# Fitting a nanobody to a barstar family protein

The surface this nanobody covers is mostly helical, with acidic residues and arginines interspersed among hydrophobic side chains. It belongs to the target, a barstar family protein from Bacillota.

Target sequence: MNRYVLNGTAFTSREAAYSYMQQIFRWPDYVSHNLDALWDMLQDLHGVEIEINEARAIPEQLGDYGLRLLDVFGDLQREEGYSVHIYW

Starting nanobody: QVQLQESGGGLVQAGGSLRLSCAASGFTVSDYTMGWYRQAPGKEREFVAAIFRDGFKLYADSVKGRFTISRDNAKNTVYLQMNSLKPEDTAVYYCAAFRVLGGRIEDYWGQGTQVTVSS

Here is the predicted structure of the unmutated complex.
């Protein structure tokens, strides 16, 4: 089972956040930088473990958008085969 | 029908306290990220506090140590305890529930309750 570790301090802007996730998850450079595309790409991982460390930095740096990014990962935890751990 | 109803706003002197309530119907508050936002005249709406589904609480820097968000799942209600109030806290306070379901934003907002802090 693939395991991915994100550090919330890397989410310094919307563009930086998507570039960071693209690098970590090894996504192609044509993926749109929006919540719908993020959800679709996470679903394509087909069941993984994701750990987000220092997650409070995400909304601290991105405001409302950071809250929504975290909620995508929180919602992913409801999918079969996914395990999401958020450490603040 | 989803509804959020704020209450508890009013006029209070600086240094005083208020407790805002947000009663939810049509959904379960623990299934959503619940938050408080505020908007002063002539300013953009700003984040105040949130309680995540797992119970983690996050606050704007301007209110840390003075405001406390909490959730009562049995009453399906979220609270904002506001202590040590300042004139700059004067605003309309909105309760919000939001969830990104399948990548789609699902937001609900209350009508707001006025908080006025006099010096």
């Amino acid at each position: 089972m693939n395991r991915y570790v994100l550090n919330g301090t890397a989410f310094t802007s919307r563009e930086a956040a998507y570039s960071y996730m693209q690098q970590i998850f090894r996504w192609p450079d044509y993926v749109s930088h929006n919540l719908d595309a993020l959800w679709d790409m996470l679903q394509d991982l087909h069941g993984v473990e994701i750990e987000i460390n220092e997650a409070r930095a995400i909304p601290e740096q991105l405001g409302d958008y950071g809250l929504r990014l975290l909620d995508v990962f929180g919602d992913l935890q409801r999918e079969e085969g996914y395990s999401v751990h958020i450490y603040w | 029908q989803v509804q959020l109803q704020e209450s508890g706003g009013g006029l209070v002197q600086a240094g005083g306290s208020l407790r805002l309530s947000c009663a939810a119907s049509g959904f379960t508050v623990s299934d959503y990220t619940m938050g408080w936002y505020r908007q002063a005249p002539g300013k953009e709406r700003e984040f105040v506090a949130a309680i995540f589904r797992d119970g983690f609480k996050l606050y704007a820097d301007s209110v840390k140590g003075r405001f406390t968000i909490s959730r009562d799942n049995a009453k399906n209600t979220v609270y904002l305890q506001m202590n040590s109030l300042k004139p700059e806290d004067t605003a309309v306070y909105y309760c919000a529930a939001f969830r990104v379901l399948g990548g789609r934003i699902e937001d609900y907002w209350g009508q707001g309750t006025q908080v006025t802090v006099s010096s």

All structures and binding effects described here are computed, not measured. Numbering runs sequentially along each chain, without an antibody scheme. Every mutation is in the binder, and each variant is made from and compared with the template, the best design so far.

## D31->L and G103->L

Problem: What do leucines at position 31 in CDR1 and position 103 in CDR3 do?

Solution: The variant ranks lower. In the template, D31 grazes target R78, and G103 lies against target L35, D36 and W39. The variant cannot be placed reliably, perhaps because leucine needs more room than glycine leaves.

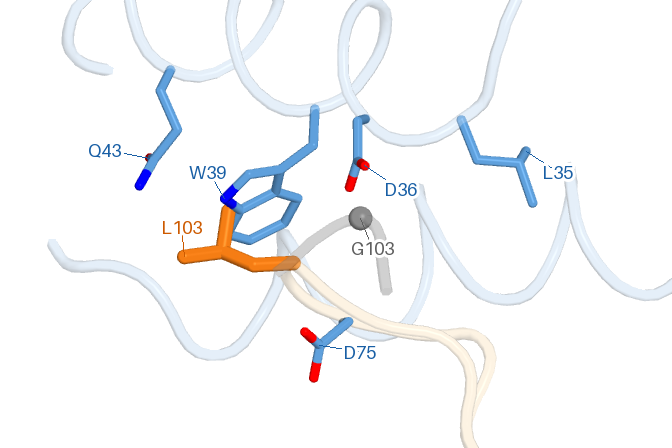
G103->L is overlaid on the template pose near target L35, D36 and W39, with the old side chain gray, the new one orange and target residues blue. In every panel, a dashed line is a polar contact in that particular model; the text goes by what most predictions agree on, which may be fewer bonds.

## T33->H and V100->W

Problem: How do rings fare at CDR1 position 33 and CDR3 position 100?

Solution: They are predicted to be harmful. T33 hydrogen-bonds to target D71, while V100 rests against target D71 and V72. No dependable pose emerges with the rings, which may be too bulky.

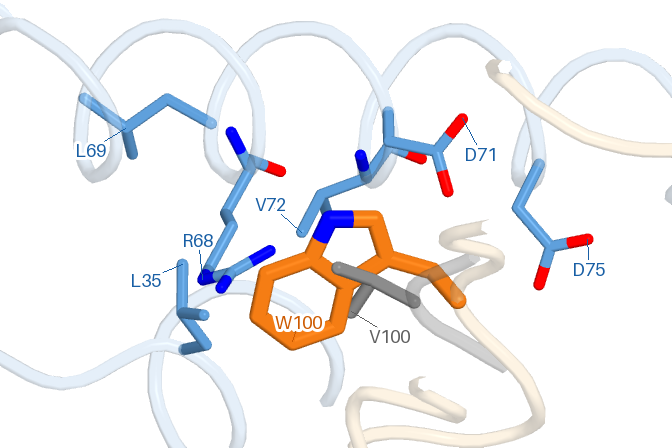
V100->W is laid onto the template pose beside target R68, D71 and V72.

## R53->N and I105->P

Problem: What follows from asparagine in CDR2 and proline in CDR3?

Solution: The modelled interface deteriorates. R53 forms salt bridges with target D71 and D75, and I105 contacts target L35 and R68. The variant's pose is uncertain; lost charge or a constrained backbone could be responsible.

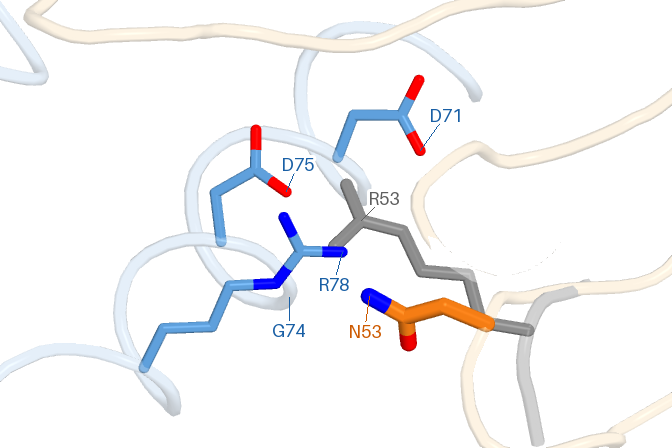
R53->N is shown with target D71, D75 and R78.

## G102->R and E106->Y

Problem: How does CDR3 respond to an arginine and a tyrosine?

Solution: The variant ranks higher and becomes the template. Where G102 only brushes target D36 and W39, R102 lies against W39 and makes a backbone hydrogen bond to target D75. Position 106 has no steady contact either way. Arginine suits an aromatic face, which may outweigh the lost contacts of binder T33, F47 and F52 with target D71, L67 and L70, respectively, but neither mutation is tested alone.

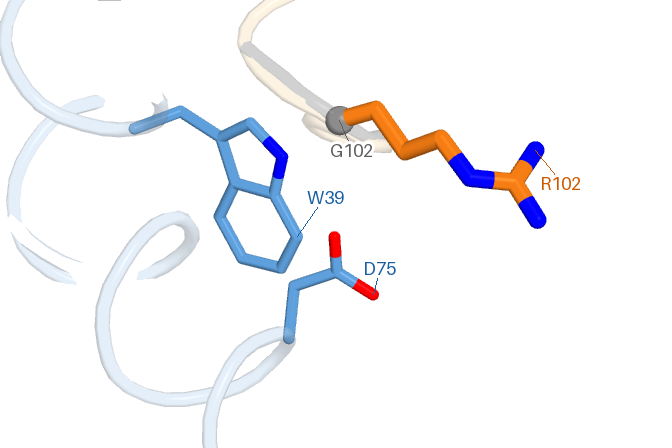
G102->R appears beside target W39 and D75.

## L58->Y, L101->R and R102->Y

Problem: What happens with tyrosine in CDR2 and an arginine-tyrosine pair in CDR3?

Solution: The modelled interaction gets weaker. Y58 adds target E60 to leucine's contact with P59, Y102 keeps arginine's contacts, and binder T33 and F52 regain theirs. R101 turns a faint touch on target D75 into a salt bridge but approaches target R78. That repulsion may matter; the other contacts do not explain the decline.

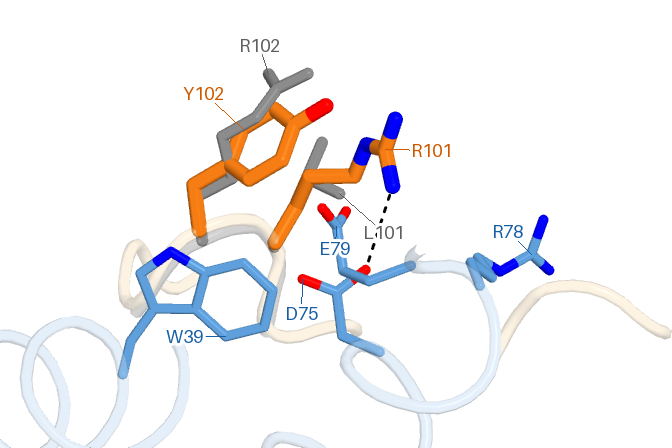
R102->Y and L101->R are drawn with target W39, D75, R78 and E79.

## L58->P

Problem: What is the effect of proline alone at position 58 in CDR2?

Solution: It is expected to hurt badly. L58 nestles against target P59, whereas the variant finds no reliable placement. Proline shortens the side chain's reach and removes a backbone hydrogen-bond donor, possibly distorting CDR2.

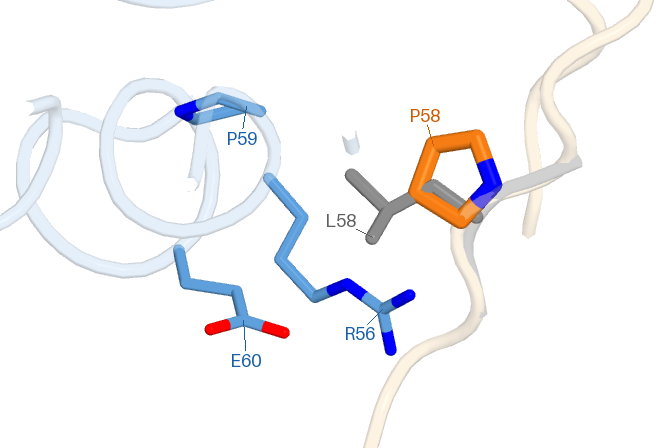
L58->P is superposed on the template pose near target R56, P59 and E60.

## R102->V and D107->W

Problem: What if two charged CDR3 residues turn hydrophobic?

Solution: The variant ranks far lower. R102 leans on target W39, and D107 forms a salt bridge with target R68. The new pose is unresolved, but valine has less reach and tryptophan cannot supply the negative charge.

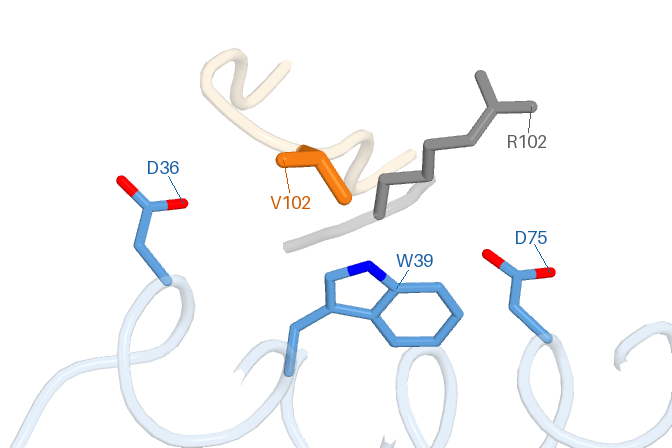
R102->V is shown near target D36, W39 and D75.

## R104->Y

Problem: How does tyrosine compare with arginine at CDR3 position 104?

Solution: The modelled interface deteriorates sharply. Both residues merely skim target D36, so direct contacts do not explain this. A positive charge near that acid may be useful even at a distance.

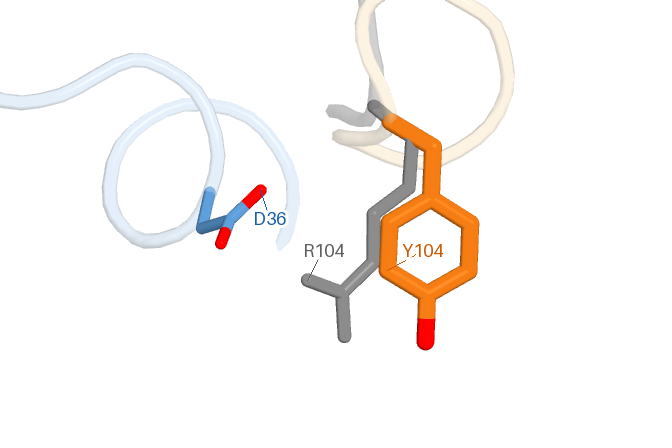
R104->Y appears next to target D36.

## F98->D, G103->H and R104->H

Problem: What do an aspartate and two histidines do in CDR3?

Solution: Together they are predicted to be very harmful. F98 covers target L67 and R68, while G103 and R104 lightly touch the area around target D36. No trustworthy pose results, plausibly because an acid replaces a packing ring and a positive charge disappears.

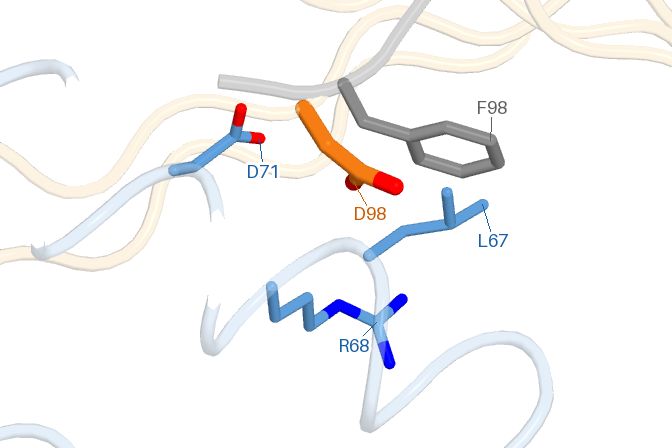
F98->D is drawn with target L67, R68 and D71.

## R53->Y, D54->Y and L101->Y

Problem: How do three tyrosines across CDR2 and CDR3 fare?

Solution: The modelled interaction gets much weaker. R53 pairs with target D71, D54 hydrogen-bonds to target W88, and L101 grazes target D75. The variant has no settled pose, and the rings may be poor substitutes for the two charged residues.

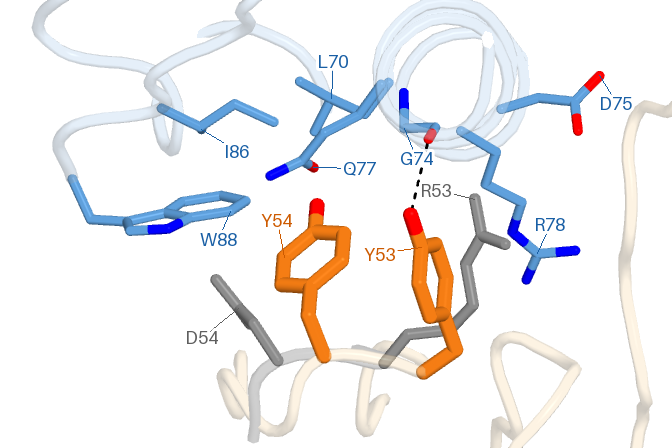
R53->Y and D54->Y are shown among target D75, R78, I86 and W88.

## T33->G and F56->Y

Problem: What comes of removing a CDR1 side chain and adding a hydroxyl in CDR2?

Solution: This pair ranks far lower. T33 only just reaches target D71 in this template, and F56 sits against target R56 and W88. With the new placement uncertain, glycine's flexibility and tyrosine's hydroxyl are both possible causes.

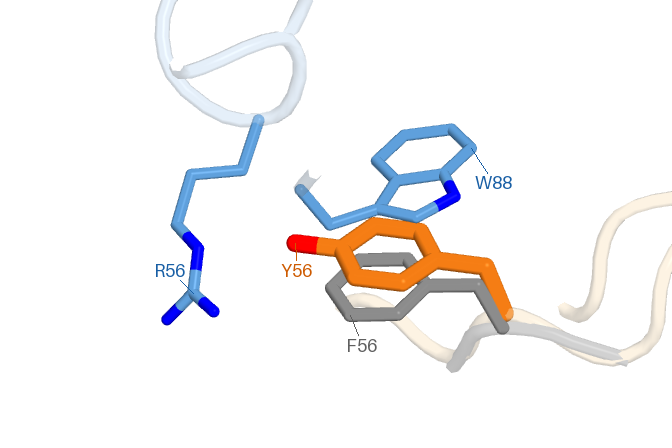
F56->Y is overlaid on the template pose beside target R56 and W88.

## F56->E and V100->Y

Problem: What about glutamate in CDR2 with tyrosine in CDR3?

Solution: The combination is expected to hurt greatly. F56 contacts target R56 and W88, and V100 fits among target R68, D71 and V72. The variant cannot be positioned confidently, perhaps because one site loses a ring while the other is crowded by one.

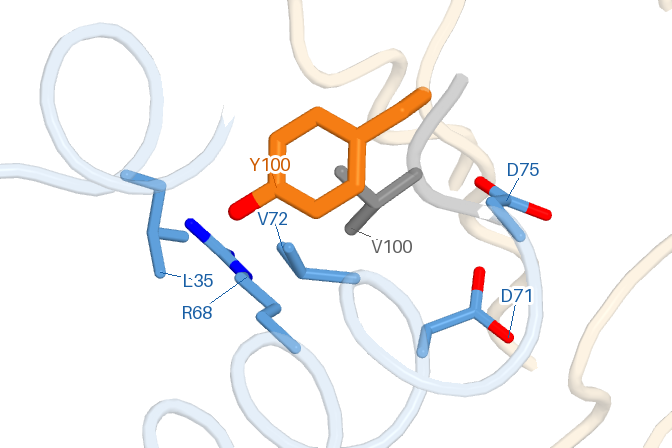
V100->Y appears among target L35, R68, D71 and V72.

## R53->Y and R99->L

Problem: What if arginines in CDR2 and CDR3 give way to neutral residues?

Solution: The modelled interface deteriorates greatly. Both arginines sit near the like charge of target R78, but R53 also forms a salt bridge with target D71. Y53 instead meets target G74 and I86, and L99 brushes target D75. CDR1 gains contacts with target D71 and R78, yet V100 loses its packing on target R68 and backbone bond to D71, and R102 leaves target W39. These losses seem to outweigh the relieved repulsion.

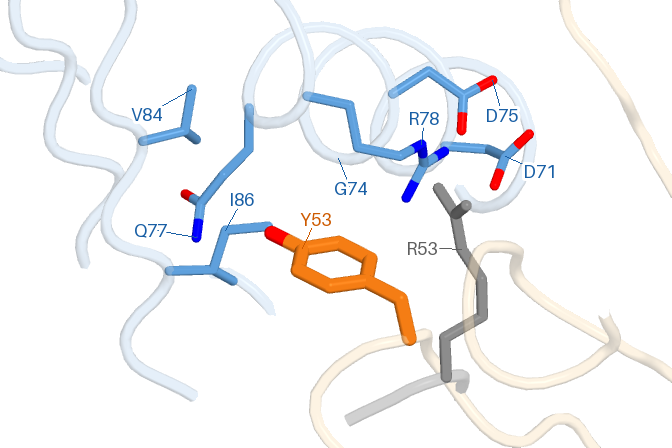
R53->Y is drawn with target D71, G74, R78 and I86.

## T33->I

Problem: How does isoleucine compare with threonine at CDR1 position 33?

Solution: It is predicted to be helpful, and is carried forward. Threonine's marginal touch on target D71 becomes steady packing. Isoleucine keeps the branched shape and extends it, probably filling the space better.

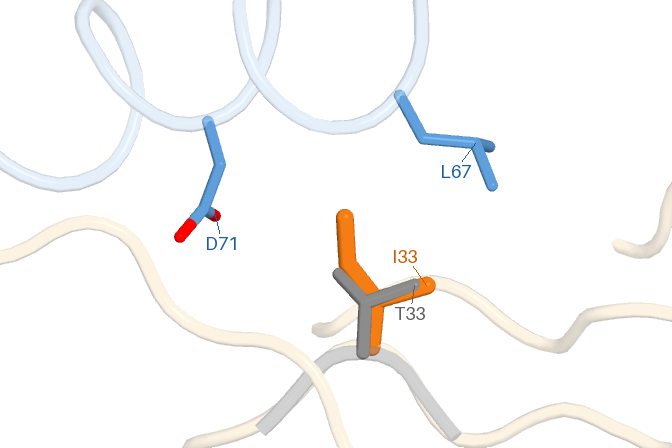
T33->I is shown beside target L67 and D71.

## K57->P, R104->K and D107->Q

Problem: What results from proline in CDR2 with lysine and glutamine in CDR3?

Solution: The modelled interface improves, making this the template. R104 has no steady contact at this stage, whereas K104 packs against target D36 and forms a salt bridge with it. Q107 holds target R68 by a hydrogen bond in place of a salt bridge. Position 57 makes no steady contact either way, though binder F52 trades target L67 for L70, D71 and I86. Proline may adjust CDR2, but the three contributions cannot be separated.

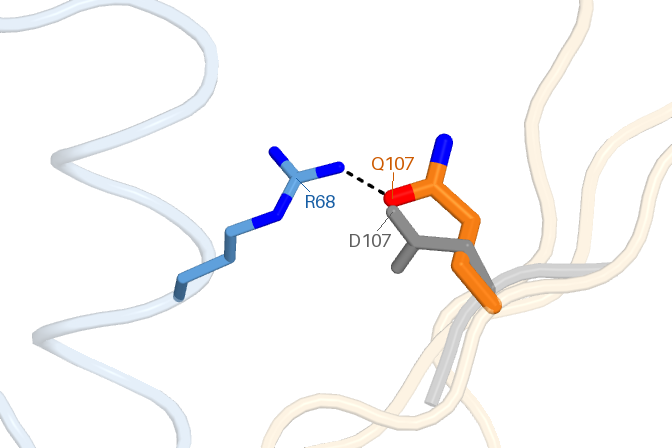
D107->Q appears with target R68.

## V100->K

Problem: What does lysine alone do at CDR3 position 100?

Solution: The variant ranks far lower. V100 tucks against target R68, D71 and V72, with its backbone bonded to D71. Lysine yields no credible pose, suggesting that this spot prefers a compact nonpolar group despite the nearby acid.

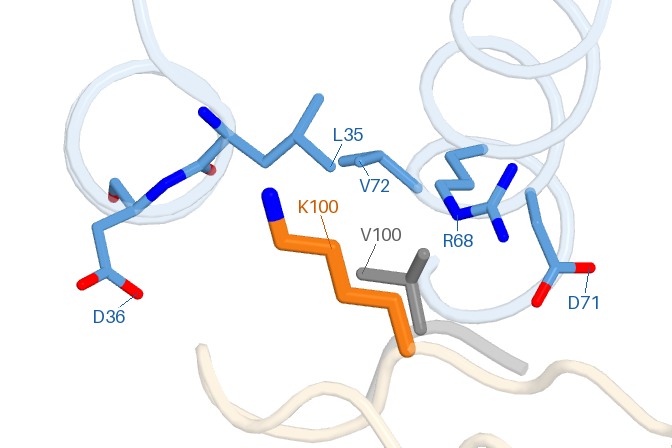
V100->K is laid onto the template pose near target R68, D71 and V72.

## L58->I, V100->E and K104->R

Problem: How does glutamate at position 100 fare alongside conservative swaps in CDR2 and CDR3?

Solution: The modelled interaction becomes much weaker. L58 contacts target P59 and W88, V100 adjoins target V72, and K104 pairs with target D36. The new pose is undetermined. A charge at 100 is again suspect, although either swap could contribute.

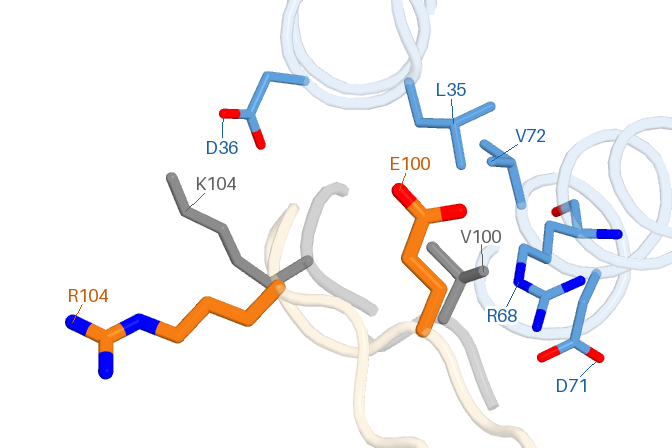
V100->E and K104->R are superposed on the template pose by target D36, R68, D71 and V72.

## F52->S, L58->V and R102->N

Problem: What happens when three side chains in CDR2 and CDR3 shrink?

Solution: The set is predicted to be very harmful. The pose shifts, and S52 meets target L67 in place of L70, D71, I86 and W88. V58 keeps target P59 but trades W88 for L67, while N102 keeps the backbone bond to target D75 but loses W39. Binder D31 and D54 also lose their bonds to target R78 and W88. New framework contacts with target D64 and R68 apparently do not compensate.

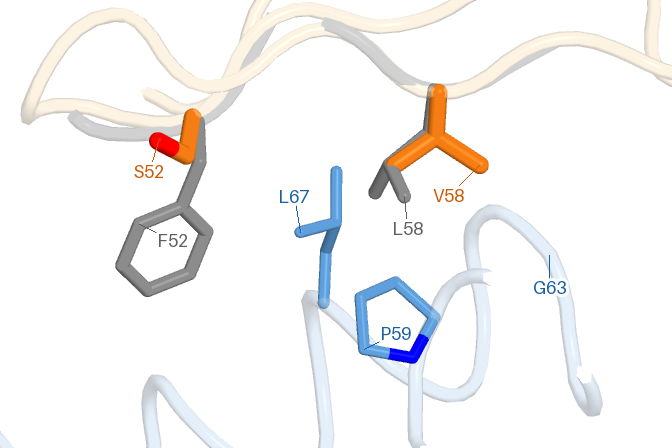
L58->V and F52->S are shown near target P59, G63 and L67, with the old binder laid onto the new pose.

## F56->L

Problem: How does leucine compare with phenylalanine at CDR2 position 56?

Solution: It is expected to hurt severely. F56 lies against target R56 and W88, and the leucine variant has no reliable pose. Hydrophobicity alone seems insufficient where a flat ring can meet arginine and tryptophan.

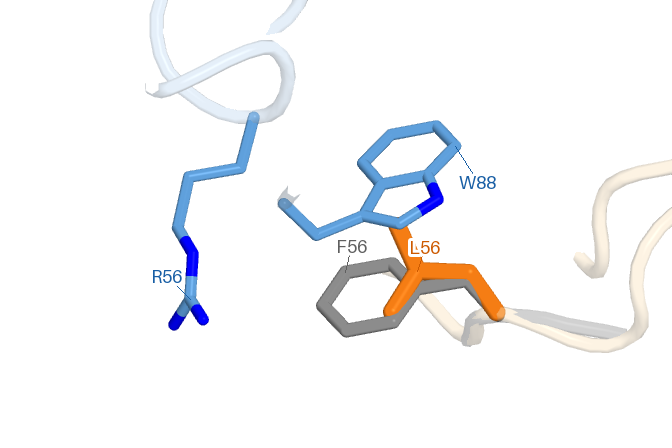
F56->L is overlaid on the template pose with target R56 and W88.

## What this target wants from a binder

The best design carries T33->I, K57->P, G102->R, R104->K, E106->Y and D107->Q. It ranks far higher than the start, with a confidently predicted interface.

Final sequence: QVQLQESGGGLVQAGGSLRLSCAASGFTVSDYIMGWYRQAPGKEREFVAAIFRDGFPLYADSVKGRFTISRDNAKNTVYLQMNSLKPEDTAVYYCAAFRVLRGKIYQYWGQGTQVTVSS

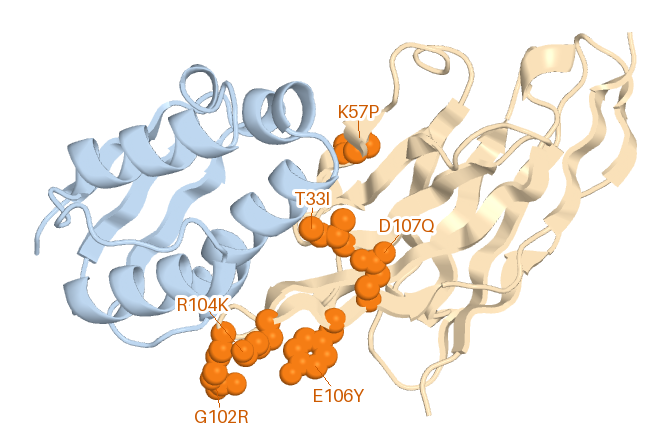
The whole final complex shows the target in pale blue and the binder in pale orange, with side chains that differ from the start as orange spheres.

The predictions favor compact nonpolar residues at binder positions 33 and 100, against the helix bearing target D71, with F98 and I105 packing around target R68. In CDR2 they favor phenylalanines at 52 and 56 and leucine at 58, gathered around target W88.

Around this core, the favored design sets R102 on target W39 and K104 beside target D36, while R53, D54 and Q107 bond to target D71, W88 and R68, respectively. Single mutations support the preferences at 33, 56, 58, 100 and 104; the rest are inferred from combinations.

The predictions argue against bulk or charge at 100, losing the ring at 56, proline at 58 and losing the positive charge at 104. They also caution against adding contacts or removing a repulsion at the expense of existing CDR3 packing.